Engineer: How does a binder grip an exposed strand and its greasy side chains while accommodating the charges around them? The target is a DUF4367 domain-containing protein from Clostridiaceae, and the binder is a nanobody.

Target: MKKNASILLLIALAFTLLACKKDIPEAAYMDFITQLEEMNFSVNAEVTDKDILQGERRWLTVNETEHITVYLYDSGSSMEKDASNIDEGGTGYHNGNDSVEISWVSYPHFYKTDNIIILYVGEDETMIHALEDILGDQFAGYQG

Starting nanobody: EVQLVESGGGLVQAGGSLRLSCVASGISNGPDFLAWYRQPPGNERDWVATIIGEIIVYADSVKGRFTVSRDNAKNTLYLQMNSLEPEDTATYYCWDGSSGIWGQGTLVTVSS

The predicted pose of the binder on its target:
Amino acid sequence: MKKNASILLLIALAFTLLACKKDIPEAAYMDFITQLEEMNFSVNAEVTDKDILQGERRWLTVNETEHITVYLYDSGSSMEKDASNIDEGGTGYHNGNDSVEISWVSYPHFYKTDNIIILYVGEDETMIHALEDILGDQFAGYQG
Amino acid sequence: EVQLVESGGGLVQAGGSLRLSCVASGISNGPDFLAWYRQPPGNERDWVATIIGEIIVYADSVKGRFTVSRDNAKNTLYLQMNSLEPEDTATYYCWDGSSGIWGQGTLVTVSS
């Protein structure tokens, strides 16, 4: 139960903060969705459980086949702090004294703007180009 | 209601491979928070691997040998186990992190 208990504890701690407060700014998130829709992507978004990152997570299904995760933070400062926990290659997350090695089902691409982090895991060049047009260069993950 | 059903366990020789499945029902709305655990005979249940969203994390003892995957259309979590060792002998359980529900388990026996 050594390292395994620590990973479960990190995930469990993230879930203990399900307060019904609506003080997280959503303007950047809504603008991001609008820009995808203006590029003719269909987007179905759901609020979901946190993962190892600290932001509130939105799970987007794009064109019914691709997925994007958006993490929302209460400030740009909070976003930048959590973004700094991600290794440049996107394979490690280091929060305080804890370290987590991440395996991905495909290639991770992390972007950030304002108070949000956007994660696309995949290889679809159309999706990657659209994200770069909206968000600029990725800050972590696979650099083609 | 969340239900998890594991399958694919059996007897295999050391060095062999086996693929476990966990079919989930009642969790089709959103990102899956699923995990594999195992309980060796006479021992406590140990964590094996977790998938949440697109993130997968493995226990050190299985890294490089076990691979988790998910088929969202079938609501199925897989555990591909390669280079099996006798120490991998255990009942393998699927766990849903959002509901806290466990499956009933599937037995894997690795003979030397």
């Amino acid at each position: 139960m050594k390292k395994n208990a620590s990973i479960l504890l990190l995930i469990a701690l993230a879930f203990t903060l399900l307060a019904c407060k609506k003080d997280i700014p959503e303007a950047a998130y809504m603008d991001f969705i609008t820009q995808l829709e203006e590029m003719n992507f269909s987007v179905n978004a759901e609020v979901t459980d946190k993962d190892i990152l600290q932001g509130e997570r939105r799970w987007l299904t794009v064109n019914e086949t691709e997925h994007i995760t958006v993490y929302l933070y209460d400030s740009g400062s909070s976003m930048e702090k959590d973004a700094s926990n991600i290794d440049e290659g996107g394979t490690g997350y280091h929060n305080g004294n804890d370290s987590v090695e991440i395996s991905w089902v495909s290639y991770p691409h992390f972007y950030k703007t304002d108070n949000i982090i956007i994660l696309y895991v995949g290889e679809d060049e159309t999706m990657i180009h659209a994200l770069e047009d909206i968000l600029g260069d990725q800050f972590a993950g696979y650099q083609g | 209601e969340v239900q998890l059903v594991e399958s694919g366990g059996g007897l295999v020789q050391a060095g062999g491979s086996l693929r476990l499945s966990c079919v989930a029902s009642g969790i089709s709305n959103g990102p899956d928070f699923l995990a594999w655990y195992r309980q060796p005979p006479g021992n406590e249940r140990d964590w094996v691997a977790t998938i949440i969203g697109e993130i997968i994390v493995y226990a050190d003892s299985v890294k490089g040998r076990f691979t988790v995957s998910r088929d969202n259309a079938k609501n199925t979590l897989y555990l591909q186990m390669n280079s099996l060792e006798p120490e991998d002998t255990a009942t393998y359980y699927c766990w849903d992190g959002s509901s806290g529900i466990w499956g009933q388990g599937t037995l894997v026996t690795v003979s030397s």

Analyst: Every effect on binding described here comes from computing the interface of a modelled structure, not from an experiment. Numbering is sequential along each chain, with no antibody scheme. Initially, the nanobody's CDR2 lies along the target strand around Ser103, while CDR1 reaches target Glu46, Thr48 and Trp59. Each design mutates the best nanobody so far, the parent sequence.

Engineer: Should the design with Glu54 to Trp and Val57 to Met bind worse than the parent sequence?

Analyst: Yes, it is predicted to be worse. Glu54 rests against target Trp59, Val105 and Val121, and Val57 against target Val100. The mutant has no reliable pose, and neither mutation can be blamed alone.

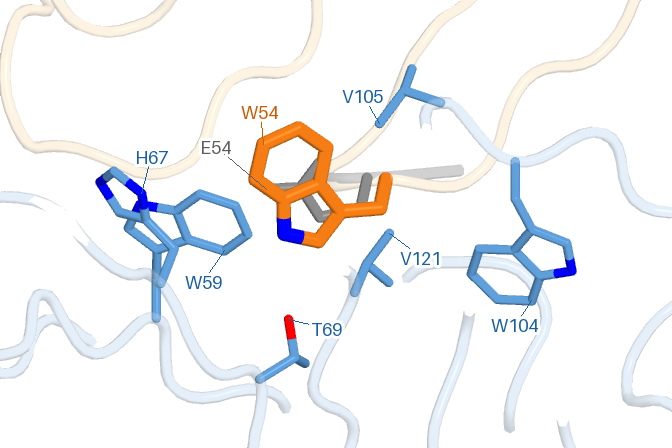
Glu54 to Trp near target Trp59, Val105 and Val121, with the old side chain gray, the new one orange and target residues blue. Each close-up shows one of several predicted models, with close polar atoms joined by dashes; only those that persist from model to model count as bonds in the text.

Engineer: Is Gly30 to Arg harmful or helpful?

Analyst: Harmful, the prediction suggests. The glycine backbone hydrogen-bonds to target Glu46. Arginine could in principle pair with that acid, but no dependable complex emerges, so the loop may need glycine's flexibility.

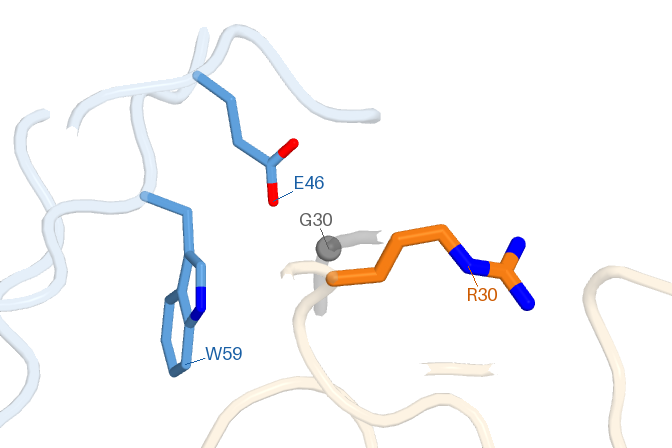
Gly30 to Arg beside target Glu46 and Trp59.

Engineer: Judge Ile56 to Tyr: does binding drop?

Analyst: Yes, predicted binding drops. Ile56 forms a backbone hydrogen bond with target Ser103 and lies against target Ser103 and Val105. A ring may fit poorly there, though the mutant's placement is uncertain.

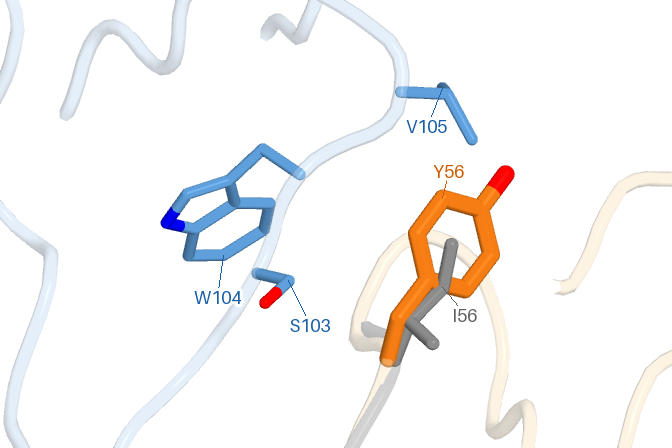
Ile56 to Tyr, overlaid on the parent pose, with target Ser103, Trp104 and Val105.

Engineer: Does Glu54 to Thr weaken the interaction?

Analyst: Yes, it weakens the modelled interaction, and the pose becomes doubtful. Threonine may be too short to replace glutamate's reach toward target Trp59 and Val121.

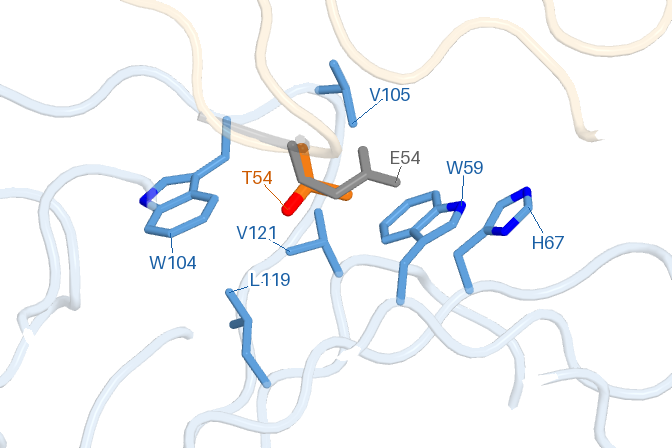
Glu54 to Thr among target Trp59, Val105 and Val121.

Engineer: Should we expect worse binding from Ile56 to Asn with Val57 to Met?

Analyst: Yes, the prediction is worse, with no trustworthy pose. Polar asparagine may be a poor substitute for isoleucine against target Val105, but the methionine could also contribute.

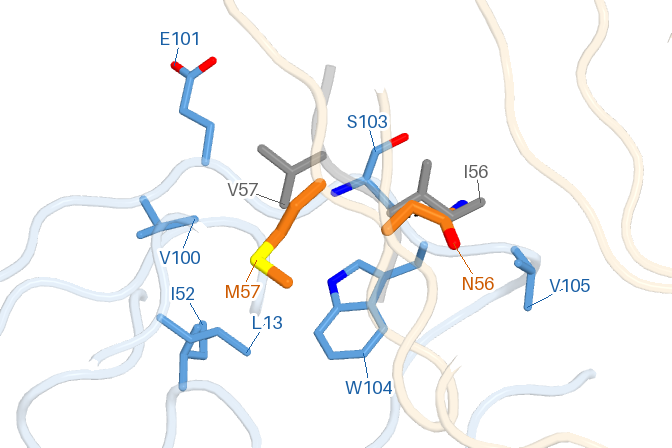
Ile56 to Asn and Val57 to Met along target Val100, Ser103 and Val105.

Engineer: Is Pro31 to Ser with Ile56 to Trp harmful or helpful?

Analyst: Harmful, by the computation. Pro31 sits against target Thr48 and Trp59. Serine may loosen that loop, or tryptophan may crowd the strand, but the complex is too uncertain to tell.

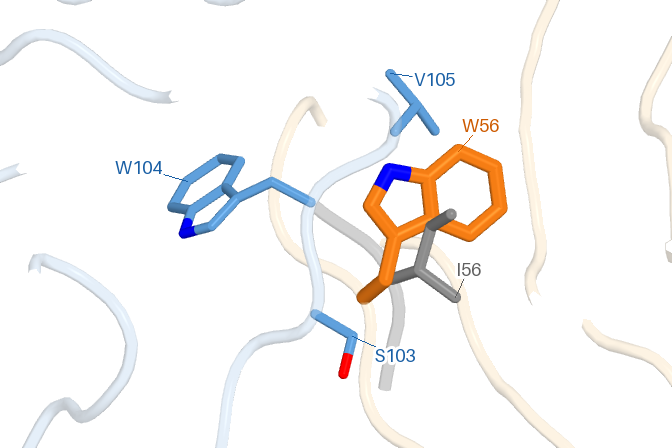
Ile56 to Trp beside target Ser103, Trp104 and Val105.

Engineer: Judge Glu54 to Ile: does binding fall?

Analyst: Yes, it falls in the model, and no clear pose remains. Even among greasy neighbours, added hydrophobicity is not enough. Like threonine, isoleucine branches near the backbone, which may suit this spot poorly.

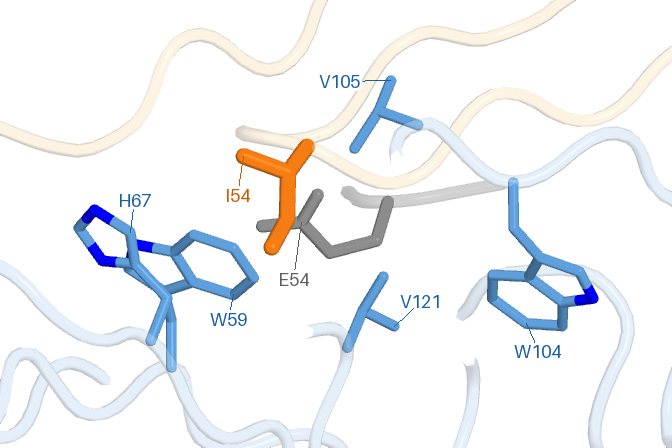
Glu54 to Ile near target Trp59, Val105 and Val121.

Engineer: Does Ile56 to Ser weaken the interaction?

Analyst: Yes, it is expected to, and the binding geometry is unresolved. With both small serine and bulky tyrosine losing, a medium aliphatic side chain seems preferable beside target Val105.

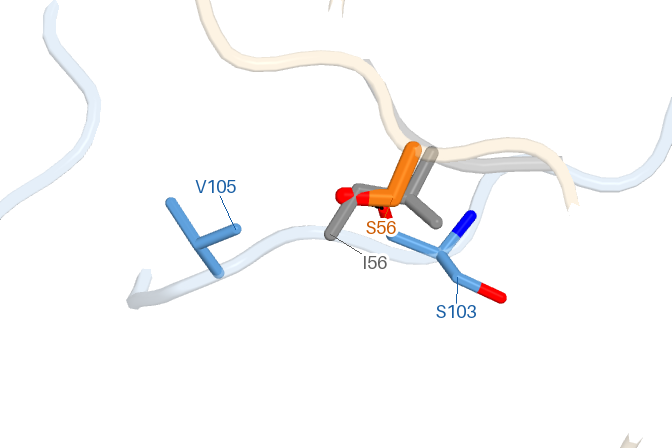
Ile56 to Ser with target Ser103 and Val105.

Engineer: Should Gly30 to Lys with Gly53 to Ile bind worse than the parent sequence?

Analyst: Yes, it is computed to be worse. Gly30 bonds to target Glu46, while Gly53 only grazes target Arg57 and Trp59. Side chains might strain either loop, but there is no convincing pose to check.

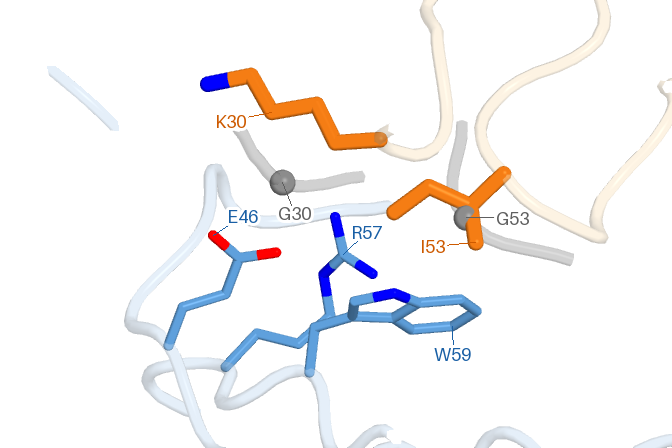
Gly30 to Lys and Gly53 to Ile near target Glu46, Arg57 and Trp59.

Engineer: Does Ile52 to Pro with Ser98 to Gly harm or help?

Analyst: It harms predicted binding. The binder's Ile52 touches target Asp51, and Ser98 hydrogen-bonds to target Asp49. Both contacts are plausibly at risk, although the mutant cannot be placed reliably.

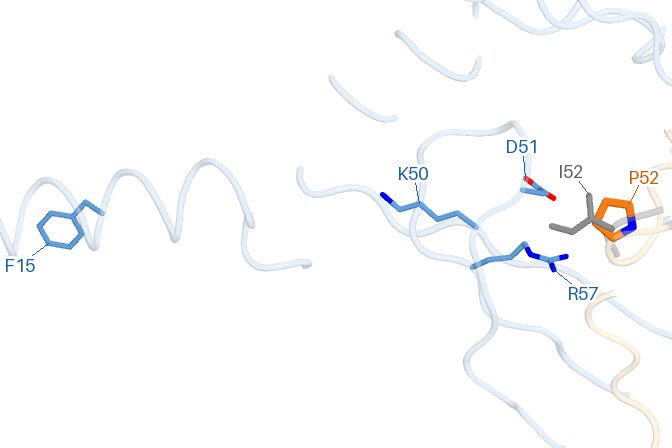
Ile52 to Pro near target Lys50, Asp51 and Arg57.

Engineer: Judge Ile52 to Thr with Gly53 to Phe: does binding drop?

Analyst: Yes, computed binding drops, leaving the pose in doubt. Threonine offers target Asp51 less surface, and phenylalanine may crowd target Arg57 and Trp59. Either could matter.

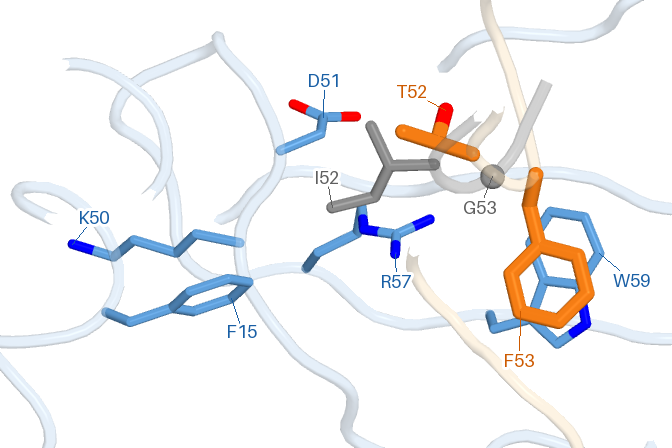
Ile52 to Thr and Gly53 to Phe, overlaid on the parent pose, with target Asp51, Arg57 and Trp59.

Engineer: Does Phe33 to Gln weaken the interaction?

Analyst: No, the predicted interaction tightens. Phe33 touches target Ile11, whereas glutamine has no lasting partner. Elsewhere, Pro31 gains a backbone hydrogen bond to target Arg57 and Glu54 pairs backbones with target Val105, though Ile55 loses target Ile102. The benefit therefore looks indirect, perhaps from the loops settling differently. This becomes the parent sequence.

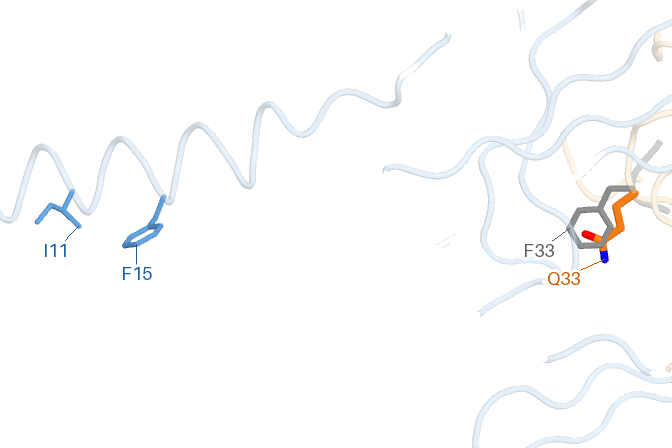
Phe33 to Gln beside target Ile11 and Phe15.

Engineer: Should Ile55 to Met with Ile56 to Leu bind worse than this new parent?

Analyst: No, it is predicted to bind far better. Met55 keeps the contacts with target Asp51, Ile52 and Trp104 and regains target Ile102, plausibly because its flexible chain reaches farther into that largely hydrophobic patch. Leu56 preserves the backbone bond to target Ser103 and the contact with target Val105. Their contributions cannot be separated, and both mutations carry forward.

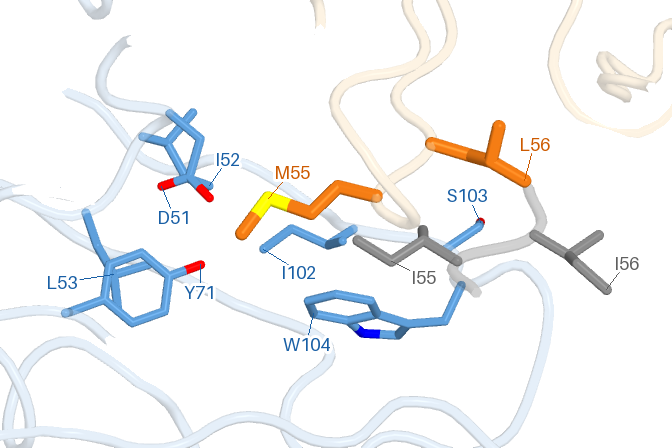
Ile55 to Met and Ile56 to Leu with target Ile52, Ile102, Ser103 and Trp104.

Engineer: Is Gly53 to Asn with Tyr58 to Asp harmful or helpful?

Analyst: Harmful, according to the model. Asn53 gains a hydrogen bond to target Arg57 and leans on target Trp59, but Pro31 loses its own bond to that arginine. Asp58 gives up tyrosine's faint contact with target Ser103. The new hydrogen bond may simply displace a more useful one.

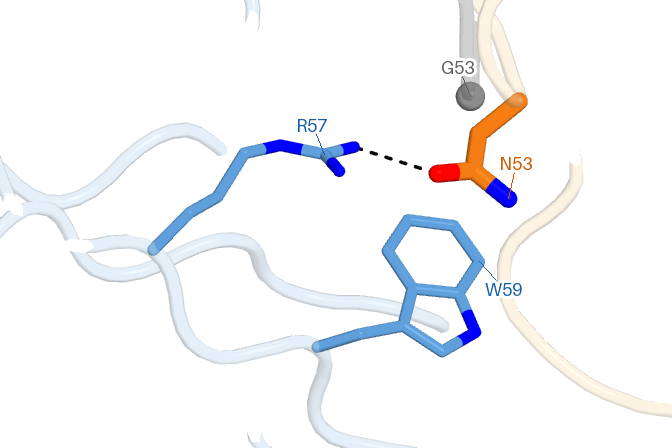
Gly53 to Asn beside target Arg57 and Trp59.

Engineer: Judge Ile52 to Asp with Leu56 to Lys: does binding drop?

Analyst: Yes, it is predicted to drop. Asp52 trades contact with target Asp51 for a salt bridge to target Arg57. Lys56 keeps the backbone bond but loses target Val105. The pose shifts, and Pro31 again loses its hydrogen bond, so the salt bridge apparently fails to cover the costs.

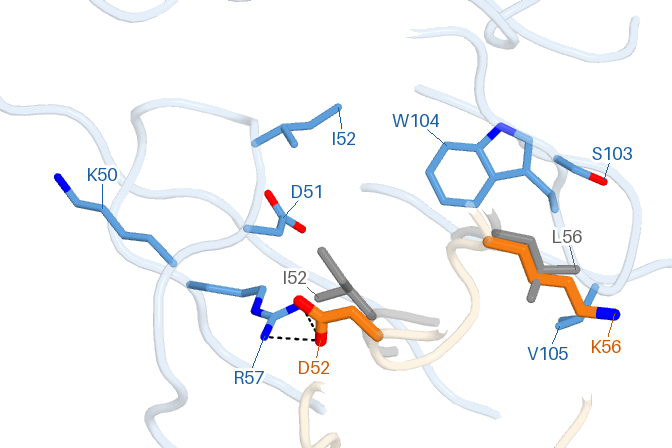
Ile52 to Asp and Leu56 to Lys with target Asp51, Arg57, Ser103 and Val105.

Engineer: Does Asp32 to Tyr with Tyr58 to Phe weaken the interaction?

Analyst: Yes, the computed interaction weakens. Asp32 just brushes target Thr48, and Tyr32 finds no stable partner. Phe58 skims target Ser103 as tyrosine does. These contacts do not explain the loss.

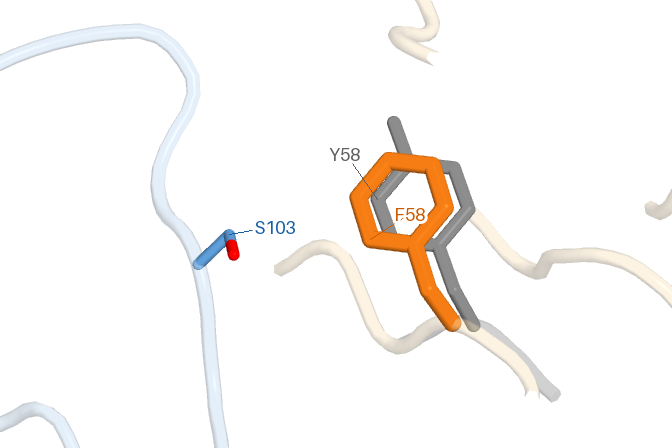
Tyr58 to Phe near target Ser103.

Engineer: Should Pro31 to Trp with Met55 to Tyr bind worse than the parent sequence?

Analyst: Yes, far worse in the prediction, with no credible pose. Pro31 engages target Thr48, Arg57 and Trp59, while Met55 nestles among target Ile52, Ile102 and Trp104. A large ring may overfill either site.

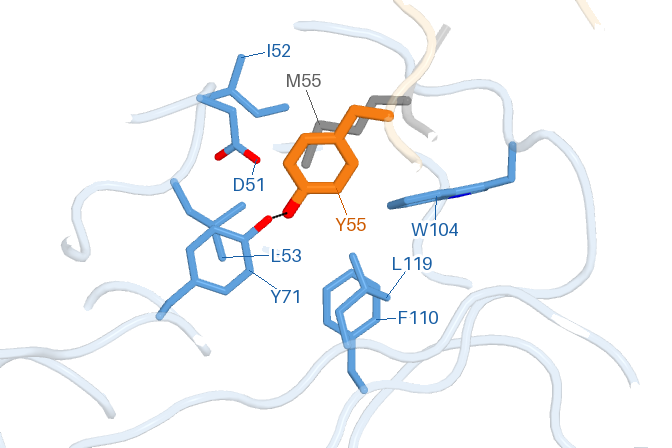
Met55 to Tyr among target Asp51, Ile52, Tyr71 and Trp104.

Engineer: Is Asn29 to Met with Val57 to Leu harmful or helpful?

Analyst: Helpful, the prediction suggests. Binder position 29 has no persistent contact before or after. Leu57 meets target Ile102, whereas valine meets target Val100. The pose shifts, and Leu56 also reaches target Trp104. Better hydrophobic packing is a plausible cause, though Met29 may contribute indirectly. Both mutations are kept.

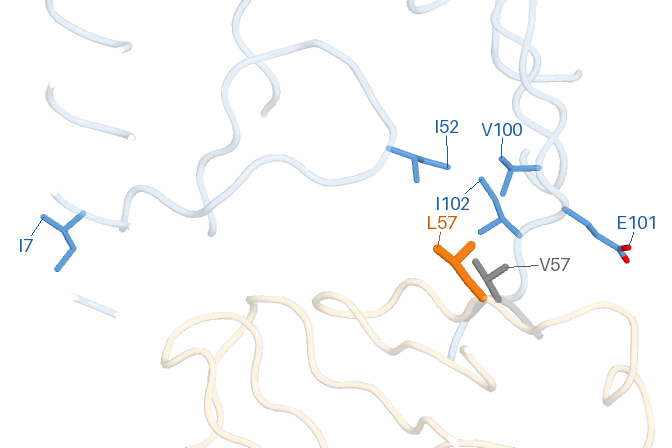
Val57 to Leu near target Val100, Glu101 and Ile102.

Engineer: Which design is best overall?

Analyst: The one combining Asn29 to Met, Phe33 to Gln, Ile55 to Met, Ile56 to Leu and Val57 to Leu. It has a confidently modelled interface and is predicted to bind far better than the start.

Final nanobody: EVQLVESGGGLVQAGGSLRLSCVASGISMGPDQLAWYRQPPGNERDWVATIIGEMLLYADSVKGRFTVSRDNAKNTLYLQMNSLEPEDTATYYCWDGSSGIWGQGTLVTVSS

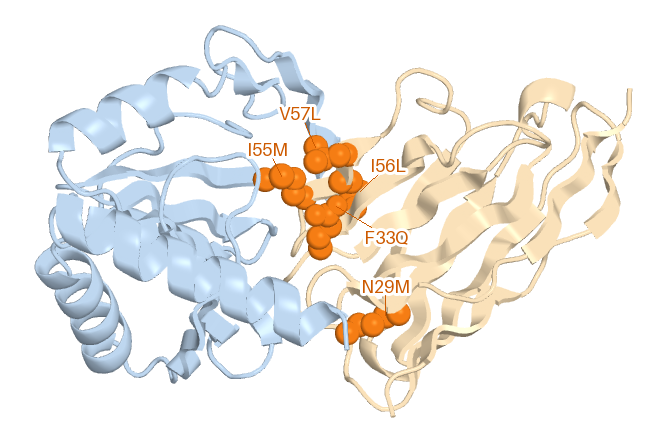
The final complex, with the target pale blue, the binder pale orange and the mutated side chains as orange spheres.

Engineer: What does this target want from a binder?

Analyst: The predictions favor a CDR2 that pairs backbones with target Ser103 and Val105, with aliphatic Met55, Leu56 and Leu57 covering target Ile52, Ile102, Trp104 and Val105. They favor keeping the binder's Glu54 and Pro31 against target Trp59, its Ile52 against target Asp51, and glutamine over phenylalanine at position 33. Around that core, binder Lys63 forms a salt bridge with target Glu101. Binder Asp32 forms another with target Arg57 and bonds to the backbone of target Asp49, despite their like charges.

They disfavor replacing the binder's Gly30 or Glu54, and putting aromatic or polar side chains at its position 56. Paired mutations also caution against enlarging binder Gly53, placing aromatic rings at 31 or 55, and gaining a contact with target Arg57 at the expense of its bond to the binder's Pro31.